# Tuning a minibinder against a bacterial DNA methyltransferase

The target was a bacterial class I SAM-dependent DNA methyltransferase.

Target sequence: MIPDTPFLVIPEVSSERREYAPIGWLEPPVIPSNKLRLLANATLNEFAVLTSAMHMAWLRYIGGRLESRYQYSVGVNYNTFPMPPKASDLSRLEPLAQAVLDARAAHARATLAELYDPDLMPPNLRRAHRALDRAVDRLYLRAGFASERERVEHLFMLYERIRTPLDAVARGKPKRRRKSDSRGAA

Starting binder: DERKEFEKEFQKSFESNGNKSFYLPTPNGGRVILFTIEEELVEKDENGRYYLSDEVIDALFEIYKLFQ

Backbone model:
């Protein structure tokens, strides 16, 4: 399927040494490789959050609990990741996301893999990511985070809050108005 | 009411992204909430169309309200 709007691509396998996931921002008519996970209908604010230290902290936490290497999957990583709660604040990320893309473009001869190698990452790209990380962190917690451990603790707390109402329904069988079922009628 | 409006907006997102995932539009054109719904919570009506029970919609609304 060829997307008709901007989309994100995420490598299925990433080195544990990487500080950031090398997420690609692509536009039609580019046809992505089948070795990449494609996220259709993407926005710059989604790119900003997914390329940030917050999302990377989640990847390492989930990967460290399940596998030794970072493997990105829709079901495990993308669909479990708690996005920032306030939608209206996300638009502030767009200039910072663009700054990351501009920093990548300033190194046109380097591949994305080279740019995101921790030994080779250019200082301007690293600065753009640091600025983005500060902004993303503050969408989750106004004071920001002092460590990856703090990021993970916050994300886990959000994950638990998100899952609680749905897990309760799954355990107790849903009450459905269309069938006149009530809670516990399973 | 707000619950009814949420259900309408969610149904649009659900149809656009498949029966497992949804997003809510924002005034700035971005996505607000990303999550999946387990297949055992997805129902099928007599015409073969996929739906979510009112109890599942109520749970999703509860989550949505947490993030407003």
């Amino acid at each position: 399927m060829i997307p008709d709007t901007p989309f994100l691509v995420i490598p299925e396998v990433s080195s544990e040494r990487r500080e950031y996931a090398p997420i690609g921002w692509l536009e039609p008519p580019v046809i992505p490789s089948n070795k990449l996970r494609l996220l259709a209908n993407a926005t710059l604010n989604e790119f900003a959050v997914l390329t940030s230290a917050m999302h990377m902290a989640w990847l390492r936490y989930i990967g460290g609990r399940l596998e030794s290497r970072y493997q990105y999957s829709v079901g495990v990583n993308y669909n479990t990741f708690p996005m920032p709660p306030k939608a209206s604040d996300l638009s502030r990320l767009e200039p910072l996301a663009q700054a990351v893309l501009d920093a990548r473009a300033a190194h046109a001869r380097a591949t994305l893999a080279e740019l995101y190698d921790p030994d080779l990452m250019p200082p301007n790209l690293r600065r753009a990511h640091r600025a983005l990380d500060r902004a993303v962190d503050r969408l989750y917690l106004r004071a920001g985070f002092a460590s990856e451990r703090e990021r993970v603790e916050h994300l886990f707390m959000l994950y638990e809050r998100i899952r609680t109402p749905l897990d309760a329904v799954a355990r107790g069988k849903p009450k459905r108005r269309r069938k006149s079922d009530s809670r516990g009628a399973a | 009411d707000e619950r009814k409006e949420f259900e309408k907006e969610f149904q649009k997102s659900f149809e656009s992204n498949g029966n497992k995932s949804f997003y809510l539009p924002t005034p700035n054109g971005g996505r607000v909430i990303l999550f999946t719904i387990e297949e055992e919570l997805v129902e099928k009506d007599e015409n073969g169309r996929y739906y979510l029970s009112d109890e599942v919609i109520d749970a999703l609304f509860e989550i949505y309200k947490l993030f407003q």

Every structure and binding outcome here came from prediction rather than measurement.

## Candidate 1: R31H and A59I

Consider R31H with A59I. Predicted affinity fell relative to the reference, meaning the best design so far, which here was the starting binder.

The binder's loop residue Arg31 had formed a salt bridge with target Glu46 and hydrogen bonds to target Tyr78 and the Ala40 backbone. Ala59, in the binder's second helix, had rested against target Pro165 and Leu166. The variant could not be placed reliably, so histidine's shorter reach and isoleucine's extra bulk were only possible explanations.

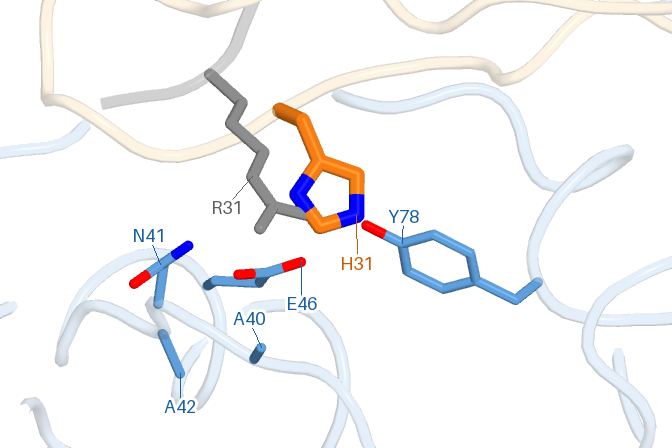
R31H, with the old side chain in gray, the new one in orange, and target residues including Ala40, Glu46 and Tyr78 in blue. Only one of the repeated predictions is pictured each time, with dashes for its possible hydrogen bonds; the discussion ignores those that don't recur across predictions.

## Candidate 2: I33Q and L66F

When I33Q and L66F were introduced, predicted binding improved, and this candidate became the reference.

Ile33, on the binder's second strand, had lacked a stable partner. Gln33 hydrogen-bonded to the backbone of target Phe81 and Met83 and lay against target Ile162. An amide can satisfy exposed backbone groups in a loop, which plausibly helped. However, binder Phe66 arrived with it, keeping leucine's contact with target Arg161, and the pose shifted, with binder Phe35 now meeting target Ile162.

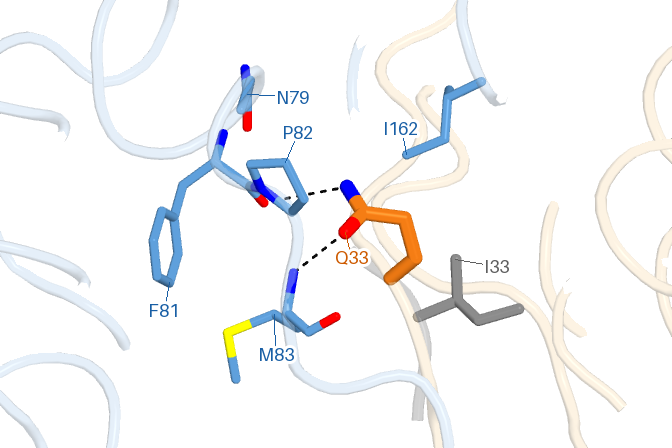
I33Q beside target Phe81, Met83 and Ile162.

## Candidate 3: Q33W, L34R, L41F and E55I

Predicted binding strength for the Q33W, L34R, L41F and E55I variant was far lower than for the reference.

All four binder positions had touched the target: Gln33 at the loop backbone, Leu34 at Tyr78 and Asn79, Leu41 at Ala170 and Lys173, and Glu55 at Val169. No dependable pose emerged. Losing the glutamine's hydrogen bonds and putting a charge in place of Leu34 were both plausible costs.

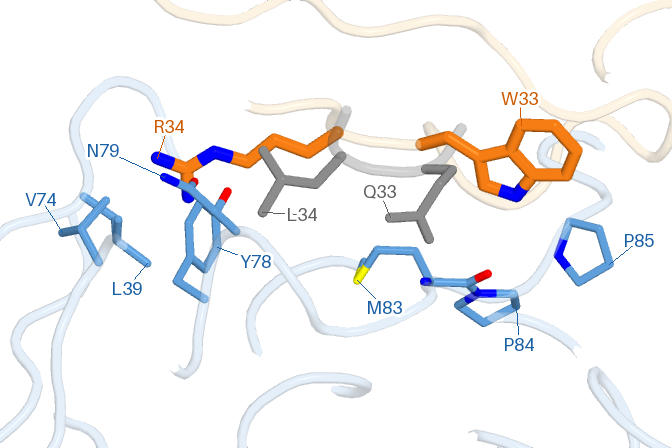
Q33W and L34R overlaid on the reference pose, near target Tyr78, Asn79 and Met83.

## Candidate 4: V56N and A59G

The effect of V56N and A59G on computed binding was strongly detrimental.

In the binder's second helix, Val56 had grazed target Val169, while Ala59 had sat against target Pro165 and Leu166. Asparagine and glycine offer less nonpolar surface and are poor helix formers, so packing or helix stability may have suffered. The variant's placement was too uncertain to tell.

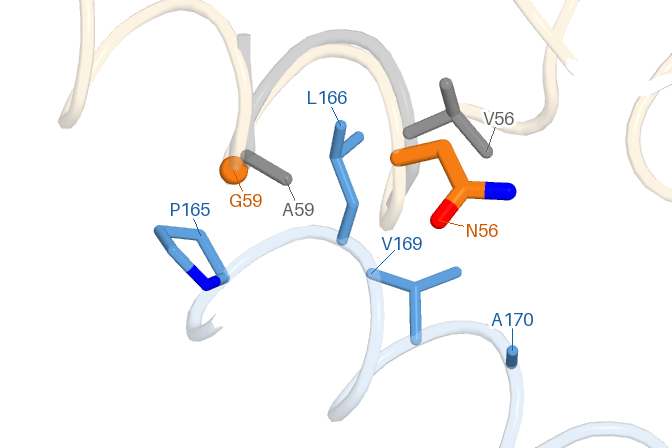
V56N and A59G overlaid on the reference pose, near target Pro165, Leu166 and Val169.

## Candidate 5: A59I and F66E

Consider A59I again, now with F66E. Expected affinity dropped far below that of the reference.

Binder Phe66 had leaned on target Arg161. Glutamate might in principle pair with that arginine, but no trustworthy pose supported the idea. Binder Ala59 had now been replaced in three weaker candidates, suggesting a snug fit against target Pro165 and Leu166, although it was never changed alone.

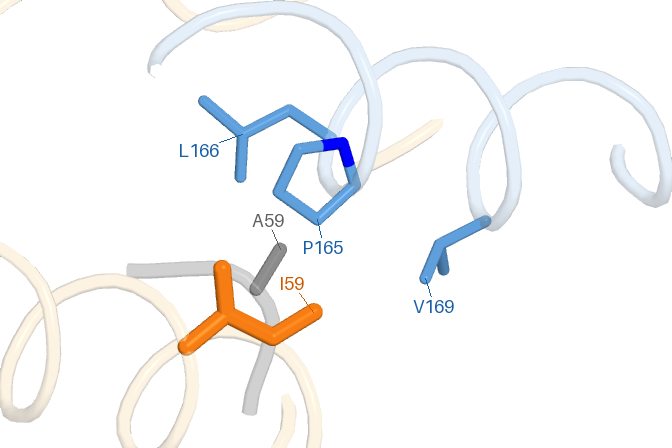
A59I beside target Pro165, Leu166 and Val169.

## Candidate 6: F35I

When F35I was introduced alone, modelled binding improved, and the substitution was carried forward.

On the binder's second strand, Phe35 had pressed against target Ile162, whereas Ile35 only brushed Ile162 and Leu166. Contacts appeared elsewhere: binder Val32 met target Ala87, the backbone of binder Thr36 hydrogen-bonded to target Arg163, and binder Leu41 reached target Val169. The smaller, strand-friendly side chain may have let its neighbors settle closer.

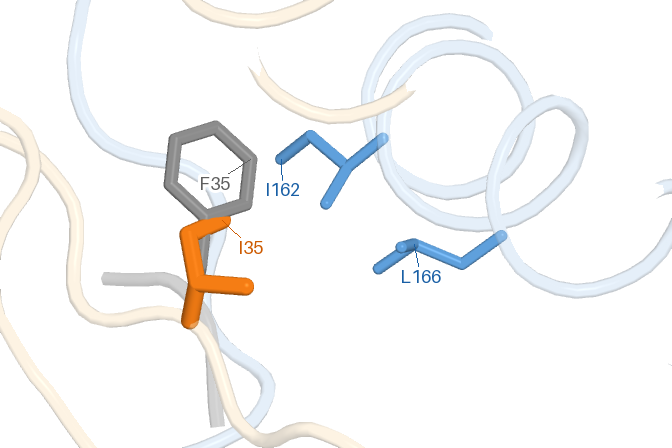
F35I beside target Ile162 and Leu166.

## Candidate 7: L60A and F67A

Binding for the L60A and F67A variant was predicted to be weaker than for the reference.

Both substitutions trimmed the binder's second helix. Leu60 had touched target Leu166, which Ala60 no longer reached. Phe67 had covered target Pro84, Pro85 and Ile162, while Ala67 merely skimmed the target's Pro85 to Ala87 stretch. Binder Tyr23 also lost its hydrogen bond to target Tyr78. Reduced hydrophobic burial was a likely cause.

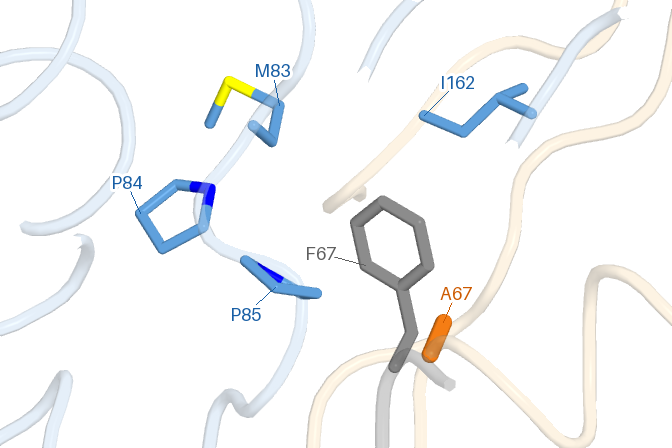
F67A beside target Pro84, Pro85 and Ile162.

## Candidate 8: Y23I and K44M

The predicted effect of Y23I and K44M on binding was detrimental.

Tyr23, on the binder's first strand, had hydrogen-bonded to target Tyr78, which an isoleucine side chain cannot do. Binder position 44 had no lasting contact before or after. Elsewhere, binder Arg31 lost its hydrogen bonds to the backbone of target Ala40 and Asn41, and binder Val32 left target Ala87, suggesting that the disturbance spread.

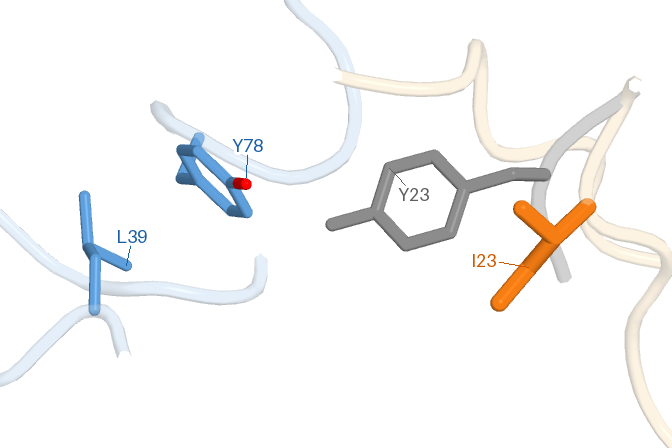
Y23I beside target Leu39 and Tyr78.

## Candidate 9: E43Q

Consider E43Q. Computed affinity was neither clearly raised nor lowered, so the reference stayed.

Glu43, on the binder's third strand, had formed a salt bridge with target Lys173, and neutral glutamine gave it up. Meanwhile, binder Val32 gained target Leu90 and binder Phe67 lost target Pro84. The bridge may have been worth little, as is common for ion pairs exposed to water.

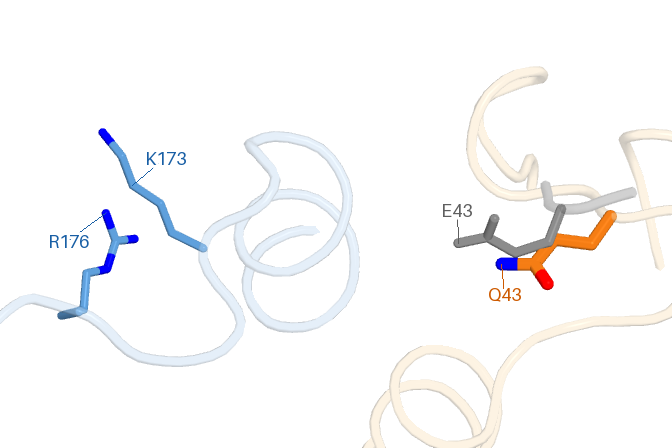
E43Q beside target Lys173 and Arg176.

## Candidate 10: R31H, L41W, K44Q and F67T

When R31H, L41W, K44Q and F67T entered the reference, predicted binding weakened sharply.

Binder Arg31 had engaged target Ala40, Asn41 and Glu46; binder Leu41 had lain against target Val169 and Ala170; and binder Phe67 had covered target Pro84, Pro85 and Ile162. Only binder Lys44 had lacked a steady partner. Disturbing several patches at once probably hurt, but there was no reliable pose to show how.

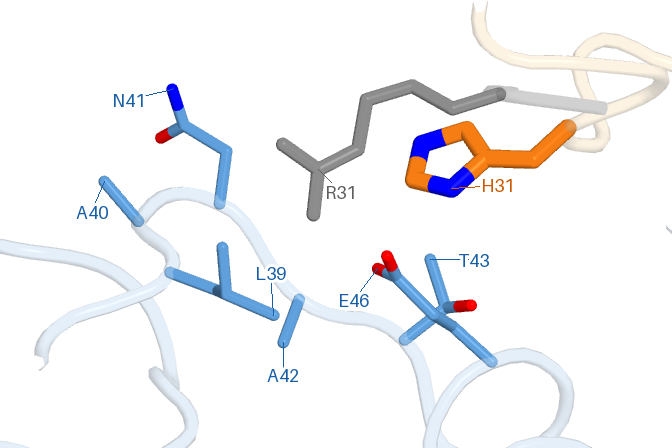
R31H beside target Ala40, Asn41 and Glu46.

## Candidate 11: T26I and R31L

Modelled binding strength for the T26I and R31L variant was higher than for the reference, and both substitutions were kept.

In the binder's loop, Leu31 traded arginine's salt bridge and hydrogen bonds for packing against target Asn45, Glu46, Val49, Pro84 and Leu90. Binder Thr26 had grazed target Ala87, whereas Ile26 settled on target Met83. The pose shifted, separating binder Tyr23 from target Tyr78 and binder Val32 from target Ala87. Covering this largely nonpolar patch apparently outweighed those losses, a job to which the histidine tried earlier is less suited.

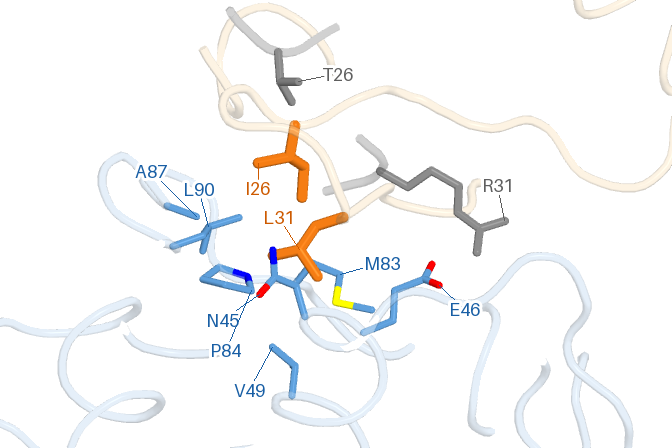
R31L and T26I among target Glu46, Val49, Met83, Pro84 and Leu90.

## Candidate 12: I26Y, I35K, E40V and E62F

The effect of I26Y, I35K, E40V and E62F on expected binding was severely detrimental.

In a shifted pose, binder Tyr26 met target Ala87 instead of Met83. Binder Lys35 lay against target Tyr78, Asn79 and Met83, away from isoleucine's light contacts around Ile162. Binder positions 40 and 62 kept their partners, target Ala170 and Pro165. The rearrangement may have been the problem: binder Leu31 lost target Asn45 and Val49, and binder Glu38 approached the similarly charged target Asp167.

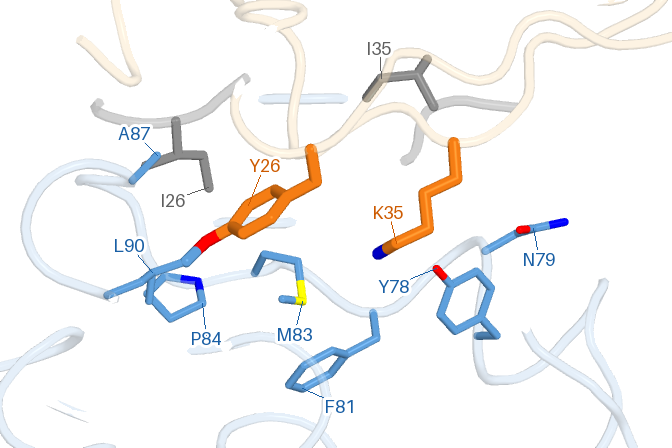
I26Y and I35K near target Tyr78, Asn79, Met83 and Ala87, with the reference overlaid on the new pose.

## Candidate 13: E2N and L60F

Consider E2N with L60F. Relative to the reference, predicted affinity was lowered.

Position 2, in the binder's first helix, had no stable target contact in either form. Binder Phe60 touched target Leu166 as leucine had, and binder Ile35 gained packing against target Ile162. These contacts did not explain the decline.

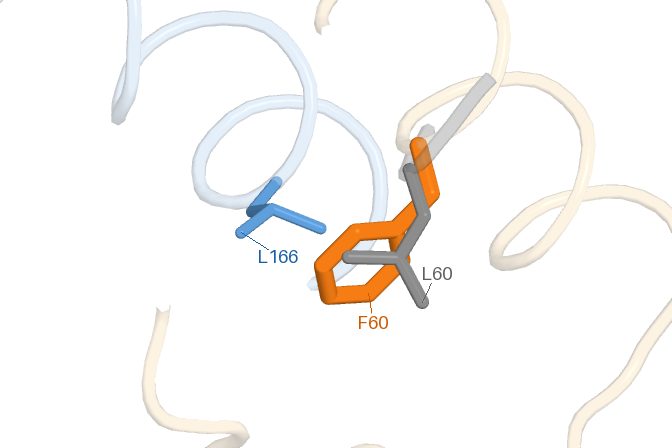
L60F beside target Leu166.

## Candidate 14: E38L and E40K

When E38L and E40K were introduced, computed binding became much weaker.

The binder's loop residues Glu38 and Glu40 had made only glancing contact with target Arg163 and Ala170, respectively, and the variant had no convincing pose. Such light contacts hardly explained so large a loss. One possibility was that a more positive loop sat poorly near target Arg163 and Lys173.

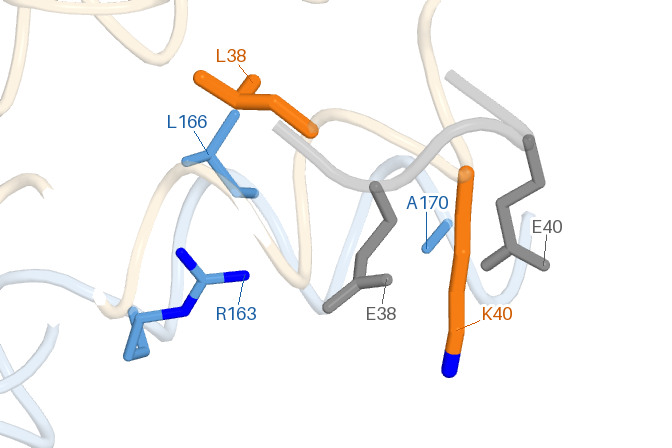
E38L and E40K overlaid on the reference pose, near target Arg163, Leu166 and Ala170.

## Candidate 15: P27S, V32T, T36E and F67L

Predicted binding strength for the P27S, V32T, T36E and F67L variant was higher than for the reference, and all four were adopted.

Binder Ser27 lay against target Lys86 and Ser88, where proline had only skimmed Ala87 and Leu90. Binder Glu36 added a hydrogen bond to target Asn79 while keeping its backbone bond to Arg163. Binder Leu67 gave up target Pro84 and Ile162 but retained Pro85 and bonded backbone to backbone with Lys86. Binder Thr32 kept valine's faint contacts.

Binder Ile26 also spread along target Pro84 to Lys86, although binder Asn28 lost its bond to target Ala87 and binder Gln33 its packing on target Met83. A closer overall fit to this target loop may explain the gain, but no substitution could be credited individually.

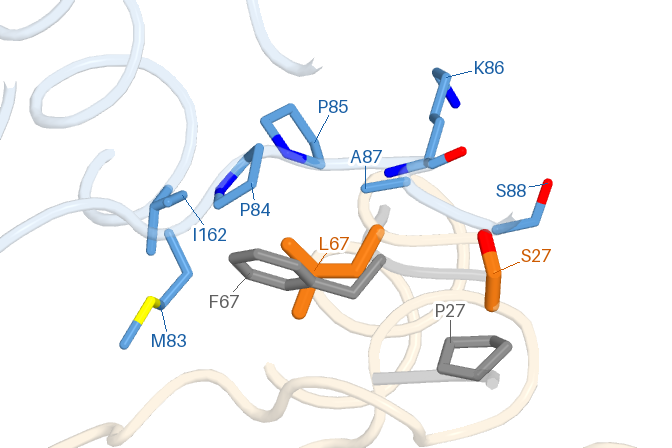
F67L and P27S beside target Pro85, Lys86, Ala87 and Ser88.

## Candidate 16: S21M

The effect of S21M on modelled binding was detrimental, and the reference was retained.

Neither serine nor methionine at this site on the binder's first strand touched the target consistently. Binder Ile26, however, lost target Met83, Pro84 and Pro85. That indirect loss may have outweighed new contacts from binder Tyr23, Leu41 and Leu67 to target Asn79, Lys173 and Ile162, respectively.

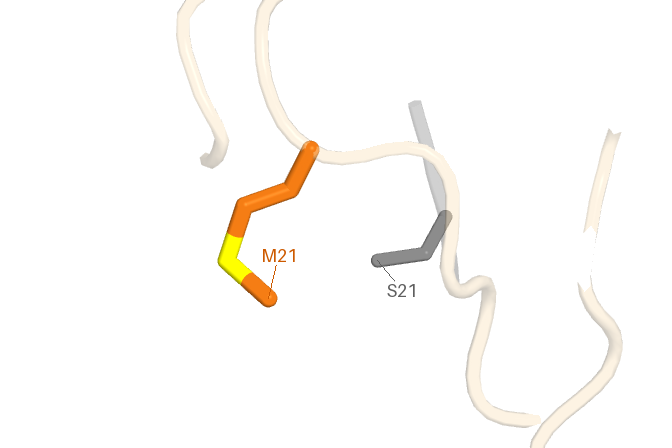
S21M, with the reference overlaid on the new pose and no target residue near enough to draw.

## What this target wants from a binder

Candidate 15 was the best design overall, with a confidently modelled interface and far better predicted binding than the start. It carried T26I, P27S, R31L, V32T, I33Q, F35I, T36E, L66F and F67L.

Final binder: DERKEFEKEFQKSFESNGNKSFYLPISNGGLTQLIEIEEELVEKDENGRYYLSDEVIDALFEIYKFLQ

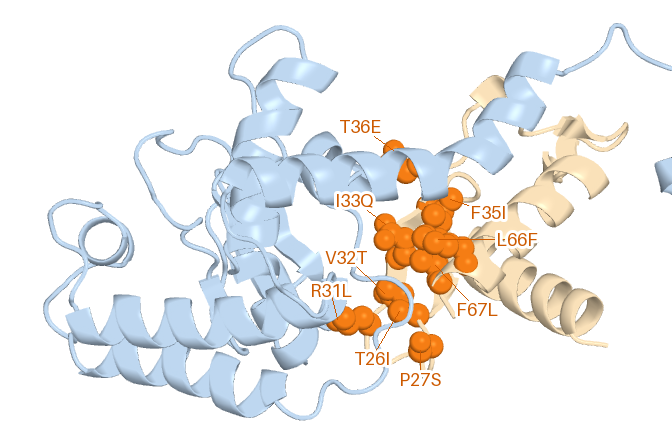
The final complex, with the target in pale blue, the binder in pale orange, and side chains that differ from the start as orange spheres.

Around the target's Phe81 to Leu90 loop, the predictions favored aliphatic packing combined with hydrogen bonds to the backbone. Binder Ile26 lay along that loop, and binder Leu31 covered the patch around target Val49, Pro84 and Leu90. The amides of binder Gln33 and Asn28 engaged the loop's backbone, while binder Leu34 and Glu36 met the adjoining target Tyr78 and Asn79 site.

Along the target helix from Leu158 to Ala170, they favored nonpolar binder side chains of the appropriate size: small Ala59, medium Ile35, Ile37, Leu41, Leu60 and Ile63, and aromatic Phe66. Binder Phe66 also reached across to target Pro85, alongside binder Leu67.

On the binder, the predictions argued against resizing positions 59 and 60, histidine at 31, positive charges at 34 or 35, small residues at 67, methionine at 21, and replacing both Glu38 and Glu40. Most of those warnings came from grouped substitutions, so they apply most firmly to the combinations tried.